The surface covered by this nanobody lay on a DUF4286 family protein and comprised a helical stretch, a short loop and the strand that follows it.

Target sequence: MAQIYEVTAVVAEERTAEWETYMADEHIPDVLATGYFAAAFFAKEGNTYTIAYHVDTPEDIDRYLAEHATRLRADVVQRFGDSVQTSRRVLEIVKLSPGK

Starting nanobody: QVQLQESGGGLVQAGGSLRLSCAASGRTSGIDMTAWFRQTPGKEREFVAAILFGDDRTLYADSVKGRLTISRGNAKNTVSLQMNVLKPDDTAVYYCAASTPDGEQYFDYWGQGTQVTVSS

Predicted starting complex, target first:
Amino acid sequence: MAQIYEVTAVVAEERTAEWETYMADEHIPDVLATGYFAAAFFAKEGNTYTIAYHVDTPEDIDRYLAEHATRLRADVVQRFGDSVQTSRRVLEIVKLSPGK
Amino acid sequence: QVQLQESGGGLVQAGGSLRLSCAASGRTSGIDMTAWFRQTPGKEREFVAAILFGDDRTLYADSVKGRLTISRGNAKNTVSLQMNVLKPDDTAVYYCAASTPDGEQYFDYWGQGTQVTVSS
Repeated sequence: MAQIYEVTAVVAEERTAEWETYMADEHIPDVLATGYFAAAFFAKEGNTYTIAYHVDTPEDIDRYLAEHATRLRADVVQRFGDSVQTSRRVLEIVKLSPGK
Repeated sequence: QVQLQESGGGLVQAGGSLRLSCAASGRTSGIDMTAWFRQTPGKEREFVAAILFGDDRTLYADSVKGRLTISRGNAKNTVSLQMNVLKPDDTAVYYCAASTPDGEQYFDYWGQGTQVTVSS
């Protein structure tokens, strides 16, 4: 059953440009390079960001968490410390309906 | 379901040393990273150091590099912060924090803090 692994990040206002560059150029590519996620989108409202990772099965999320998540979270901690507050959730995809 | 307790804080002269300890209890087998943060009144909390449990990789803020060392403690489920060549600017409440890979936040568990005061 396909899932969305969704991360919400609230970023200190003075660091949002740095966050956007780091996420787009380094962190999201590194997450995708693990091979467990089919795609990602990265969006914001003000200083609140959403990263939605498309994943084919719940087992892929479990493997990502076991094999890679700790080191990738550590990279964020090294760069941003407490300047970024994250939360996450997993959503089951009920239907994908392309319009265009 | 993890509880963290800091110890080892106190008053010390500039140039001195302290060793902080963080003891974890409860469901500790899921912890993958433990970190120290510090906060001075009226300022934002700042990252100090972290240790990753899988490979014992350590991370340090630039402001403390070379003076502070994070390590696994001798006692079960403990992490230590050895603090050397302390400066008045190191005066803060030091917090221990723990991460799990499936947690909602990067650090879901926090201790109550221990005061470190460095006199000139």

On the target, the helix presented the small hydrophobic residues A74 and V77 among T70, R71, R73, D75 and Q78. The loop carried G81 and D82, and the strand T86 and R88. The nanobody's CDR1 and CDR2 met the helix, its framework reached the loop, and CDR3 spanned helix and strand. Numbering is sequential along each chain and follows no antibody scheme.

All structures and binding changes were computed, and none was checked by experiment. Each design was compared with the parent sequence, the best one up to that point.

## Design 1: G103->D

Predicted affinity decreased with G103->D in CDR3. The glycine had made a backbone hydrogen bond to target R88, whereas aspartate only grazed target R73. Nearby, binder P101 lost target L65 and binder Q105 lost its bond to target R73, although binder D32 and the framework gained contacts. The parent sequence was retained.

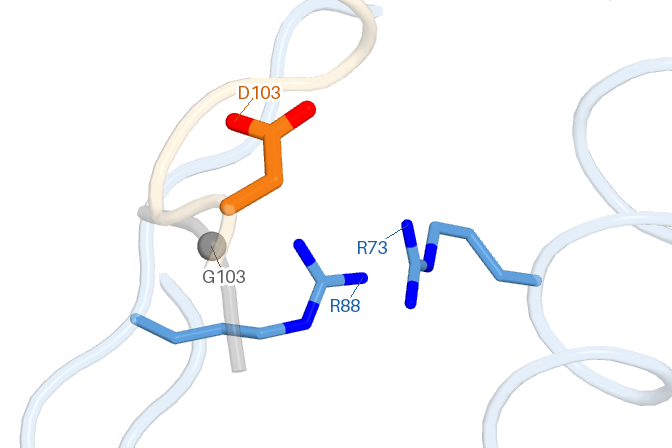
G103->D beside target R73 and R88, with the old side chain in gray, the new one in orange and target residues in blue. Each close-up shows one of several predicted models, with close polar atoms joined by dashes; the text goes by what most predictions agree on, which may be fewer bonds.

## Design 2: G103->N

G103->N was also predicted to weaken binding. The bond to target R88 again disappeared, with the same gains and losses elsewhere. Because neutral asparagine behaved like aspartate, charge was an unlikely cause. Glycine probably allowed a loop shape that residues with side chains adopt less easily.

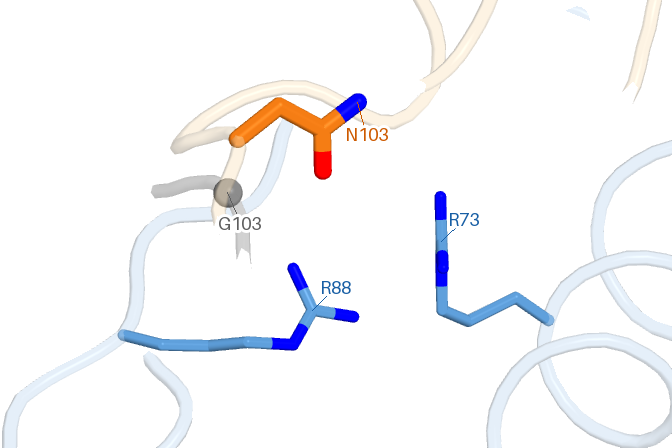
G103->N with target R73 and R88.

## Design 3: L52->Y

In CDR2, L52->Y was expected to reduce affinity sharply. Leucine had rested against T70 and A74 on the target helix. The mutant could not be placed reliably, so its contacts were unknown, but an aromatic ring may have been too bulky so close to the helix.

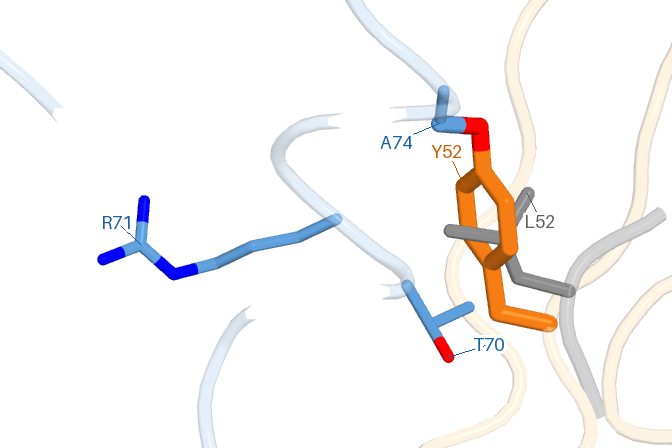
L52->Y with target T70, R71 and A74.

## Design 4: D56->G, S99->A and Y106->P

Together, D56->G, S99->A and Y106->P were predicted to impair binding severely, and no dependable complex emerged. Binder D56 had lacked a steady partner, binder S99 had brushed target R73, and binder Y106 had lain across target R73, V76, V77 and T86. Proline may have distorted CDR3, but its effect could not be separated from the others.

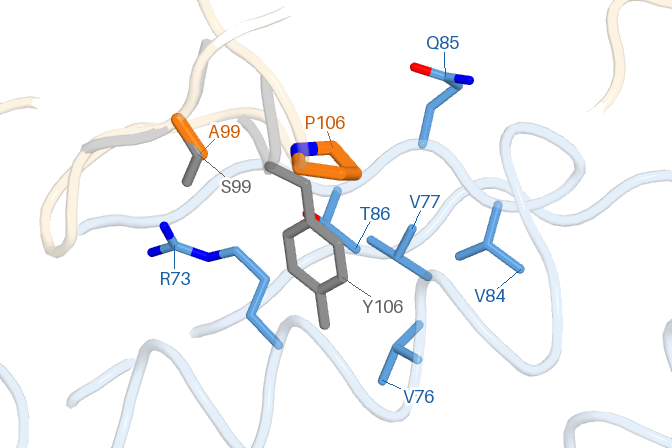
Y106->P and S99->A with target R73, V76, V77 and V84 to T86.

## Design 5: F107->Y

Predicted binding was greatly reduced by F107->Y in CDR3. Phenylalanine had made a hydrophobic contact with target V77, and the tyrosine variant had no trustworthy bound position. The only addition was a hydroxyl, which suggests that this spot lacked room or a partner for a polar group.

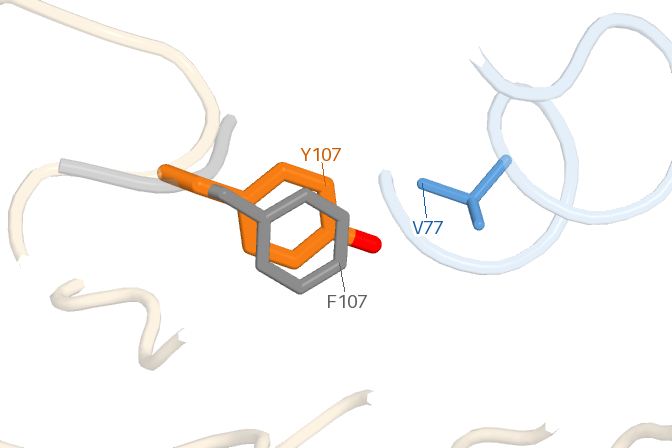
F107->Y with target V77.

## Design 6: D32->F, S99->G and Y106->F

Combining D32->F, S99->G and Y106->F caused a large decrease in predicted affinity. The mutations removed the CDR1 aspartate that hydrogen-bonded to target T70, a serine near target R73, and the hydroxyl of the tyrosine between the target's helix and strand. The resulting complex was too uncertain to show which loss mattered.

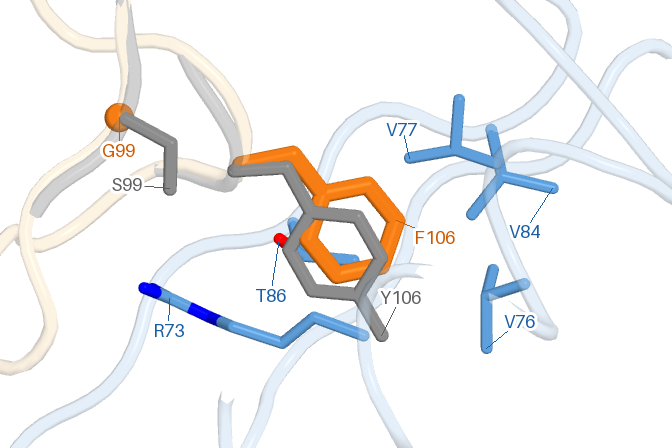
Y106->F and S99->G, overlaid on the parent's pose, with target R73, V76, V77, V84 and T86.

## Design 7: Y106->Q

Y106->Q was predicted to strengthen binding. Tyrosine had covered target R73, V76, V77 and T86; glutamine kept the V77 contact and formed a backbone hydrogen bond with R73. Binder F47 also reached target G81. A slimmer, polar side chain may have let the nanobody settle more comfortably between helix and strand. This design became the parent sequence.

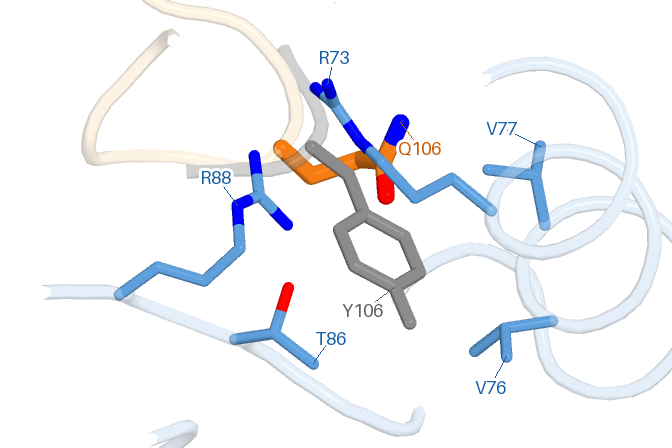
Y106->Q with target R73, V76, V77, T86 and R88.

## Design 8: D32->I

With D32->I, predicted affinity fell steeply. Aspartate had both touched and hydrogen-bonded to target T70, and no reliable arrangement was found for isoleucine. Its branched, nonpolar side chain cannot accept a hydrogen bond and probably suited the polar surroundings of target T70 and R73 poorly.

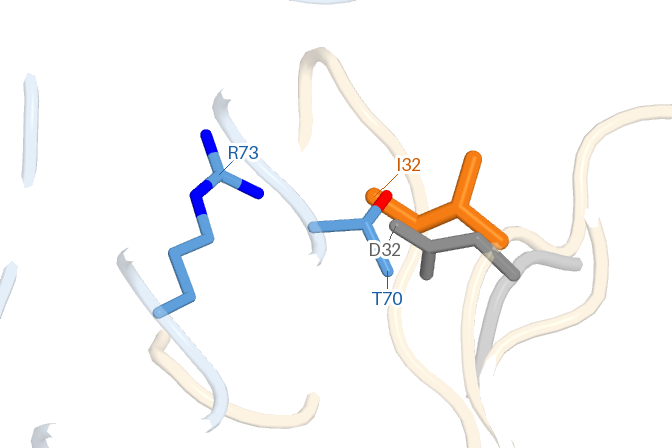
D32->I with target T70 and R73.

## Design 9: L52->P

Predicted binding was improved by L52->P. Proline kept leucine's contact with target A74 but gave up T70. New backbone hydrogen bonds linked binder F47, R57 and Q106 to target D82, R71 and T86, respectively. In exchange, binder F37 and R45 left target D82, breaking a salt bridge, and binder Q106 lost its bond to target R73.

Given the tyrosine result, a compact residue seemed to fit best against the helix, and proline may also have stiffened CDR2. The mutation joined Y106->Q in the parent sequence.

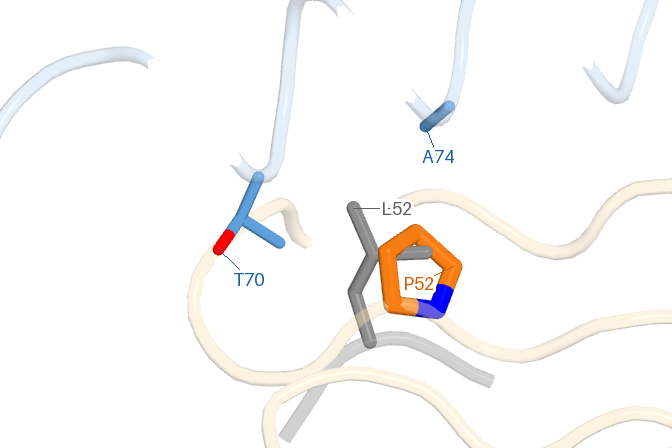
L52->P with target T70 and A74.

## Design 10: M33->Y, R57->E and G103->F

M33->Y, R57->E and G103->F were jointly expected to reduce affinity greatly, and gave no credible bound structure. Binder M33 had leaned on target R73 and A74, binder R57 had bonded to target R71 and D75, and binder G103 by now only skimmed target R73 and R88. Placing glutamate opposite target D75 could have caused repulsion, and either new ring could have crowded the interface.

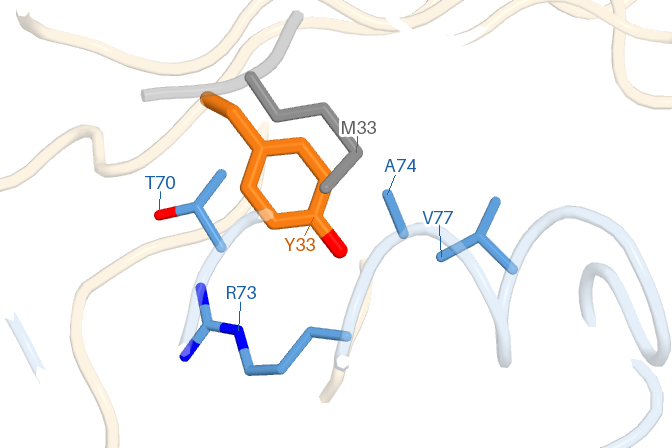
M33->Y with target T70, R73, A74 and V77.

## Design 11: D32->E, D55->E and L59->F

Predicted binding was much weaker with D32->E, D55->E and L59->F. Binder E32 traded target T70 for a salt bridge to R73, binder E55 stayed peripheral, and binder F59 touched target R71 in place of V77. Binder P52 lost target A74, and binder F47 lost target G81 and its bond to D82, though binder F37 gained contact with both. The nanobody seemed to have shifted, but no single mutation could be blamed.

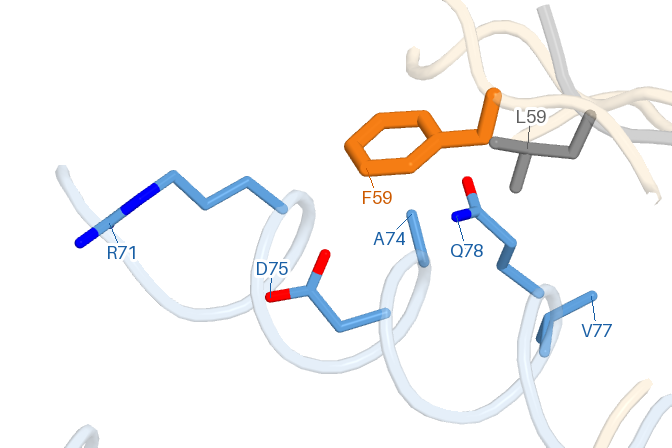
L59->F with target R71, A74, D75, V77 and Q78.

## Design 12: L59->S

L59->S in CDR2 was predicted to impair binding substantially. Leucine had covered target A74, V77 and Q78, whereas the serine variant could not be positioned with confidence. A small polar side chain would probably leave this hydrophobic part of the helix poorly covered.

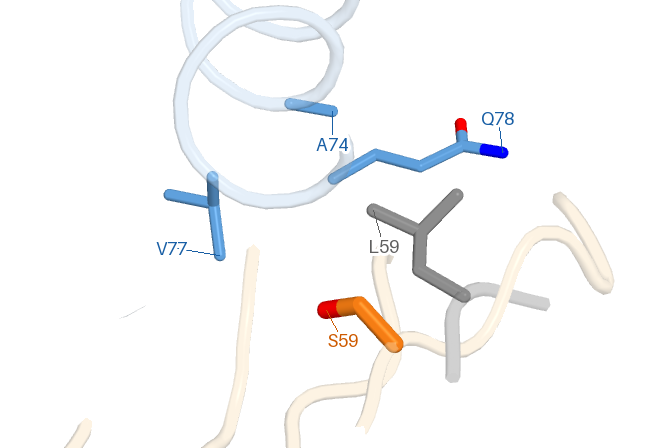
L59->S with target A74, V77 and Q78.

## Design 13: R57->K, D102->L and E104->F

R57->K, D102->L and E104->F produced a large drop in predicted affinity. Lysine lost arginine's bonds to target R71 and D75. Binder L102, like the aspartate before it, made only glancing contacts, now with target Y5, L65, R88 and V90. Binder F104 lost the backbone pairing with target R88. The added hydrophobic groups thus found no firm seat, and renewed framework contacts with target D82 apparently did not compensate.

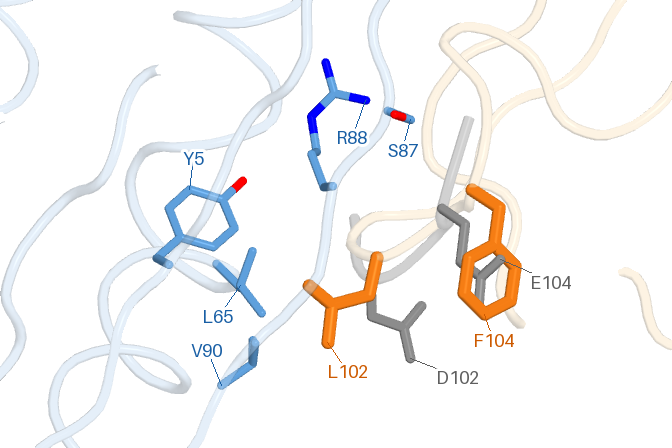
E104->F and D102->L with target Y5, L65, S87, R88 and V90.

## Design 14: D32->E

On its own, D32->E was predicted to weaken binding. Glutamate kept the interactions with target T70 and added a salt bridge to R73, but binder T100, P101 and Q106 lost contacts with target R73, L65 and V77, respectively. The longer side chain may have engaged the arginine at the expense of CDR3.

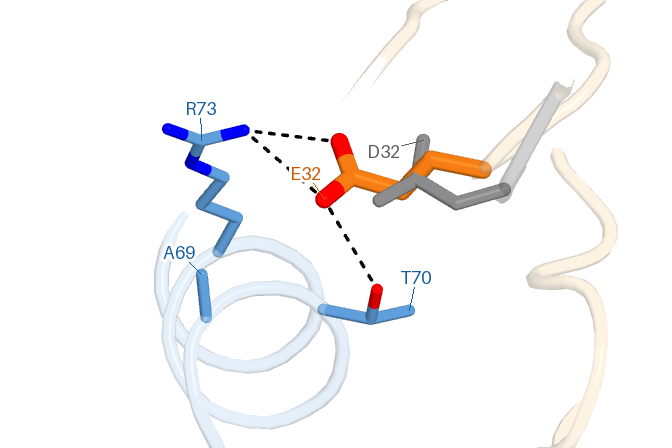
D32->E with target A69, T70 and R73.

## Design 15: D56->G, P101->K and E104->R

Predicted affinity increased with D56->G, P101->K and E104->R. Binder position 56 still had no steady partner. Binder K101 retained the backbone bond to target R73 but lost L65, and binder R104 preserved the backbone pairing with target R88. Target V77 gained contact with binder M33 while losing binder Q106, and binder R57 added a hydrogen bond to target Q78.

The new side chains' own contacts did not explain the gain, which may have come from altered loop shapes. All three mutations entered the parent sequence.

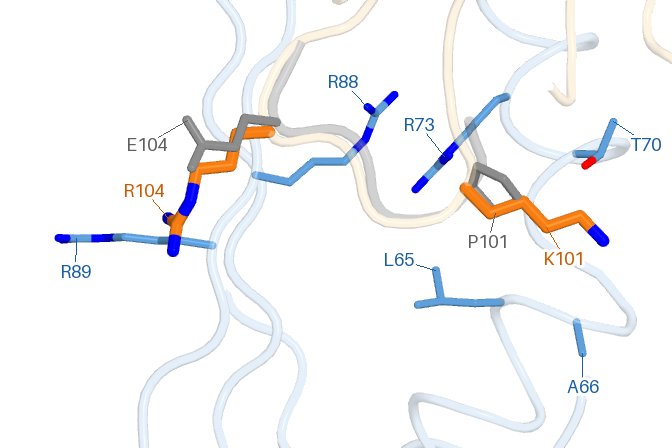
P101->K and E104->R with target L65, A66, T70, R73, R88 and R89.

## Design 16: P52->L

The reversion P52->L was expected to reduce affinity. Leucine regained target T70, and binder R45 recovered its salt bridge to target D82. However, binder M33 came away from target R73 and V77, and binder F47 lost its packing against target D82. This again suggested that extra bulk at binder position 52 disturbed the surrounding fit.

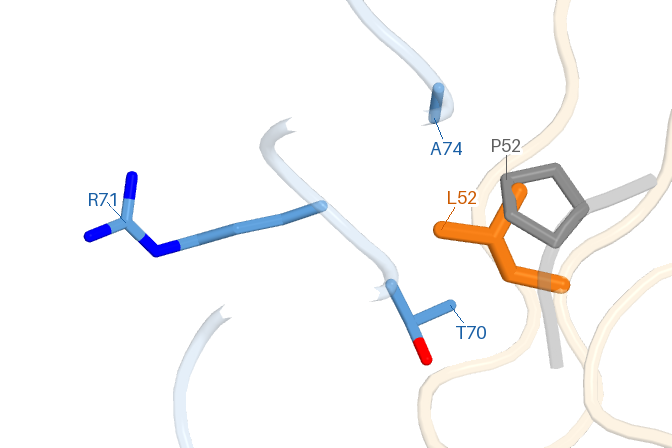
P52->L with target T70, R71 and A74.

## Design 17: R57->K

R57->K alone greatly reduced predicted binding. Arginine had linked the backbone of target R71, the charge of D75 and the polar Q78. Lysine held none of them steadily, and binder P52 lost target A74. Positive charge was evidently insufficient, probably because bridging these partners required arginine's broad guanidinium group.

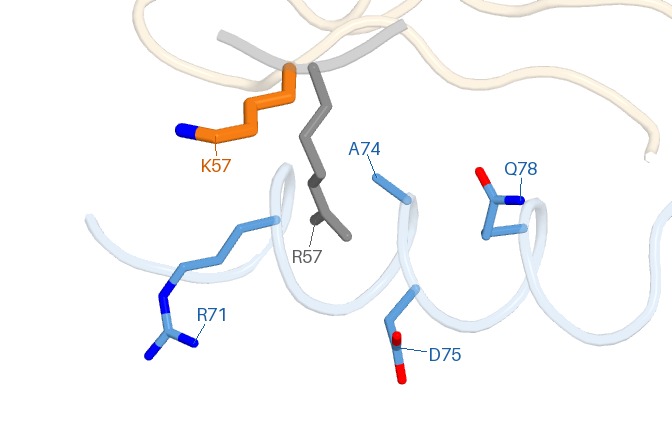
R57->K with target R71, A74, D75 and Q78.

## Design 18: F53->S

F53->S in CDR2 was predicted to weaken binding sharply. Both residues made only marginal contact with target T70, and binder R57 lost its hydrogen bond to target Q78. These contacts hardly explained so large an effect; the ring may have supported the shape of CDR2.

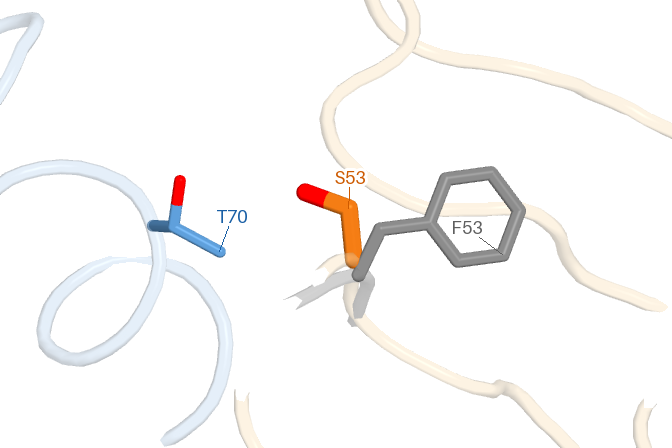
F53->S with target T70.

## What the predictions favored

Design 15 was the best overall, with predicted binding far stronger than at the start. It carried L52->P, D56->G, P101->K, E104->R and Y106->Q.

Final nanobody: QVQLQESGGGLVQAGGSLRLSCAASGRTSGIDMTAWFRQTPGKEREFVAAIPFGDGRTLYADSVKGRLTISRGNAKNTVSLQMNVLKPDDTAVYYCAASTKDGRQQFDYWGQGTQVTVSS

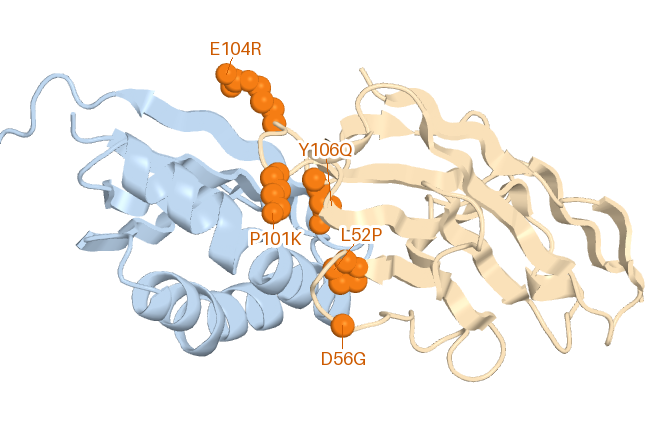
The final complex, with the target in pale blue, the binder in pale orange and side chains changed from the start as orange spheres.

Against the target helix, the predictions favored arginine at binder position 57, bridging target R71, D75 and Q78, and a short acidic residue at binder position 32, beside target T70 and R73. The patch around target A74 and V77 was best covered by hydrophobic side chains, with compact proline at binder position 52 and leucine at 59. Binder M33 and F47 also lay there, although neither was tested alone.

In CDR3, the favored interface relied on backbone hydrogen bonds, from binder positions 100 and 101 to target R73 and from binder positions 104 to 106 to target R88 and T86. Glycine was preferred at binder position 103 and glutamine at 106, while binder G56, K101 and R104 were supported only as a set.

The predictions argued against bulk at binder position 52, lysine at 57, serine at 59 and a longer or nonpolar residue at 32. They also favored keeping binder F53 and F107, despite their limited contact with the target, and avoiding salt bridges gained at the cost of the surrounding packing and backbone bonds.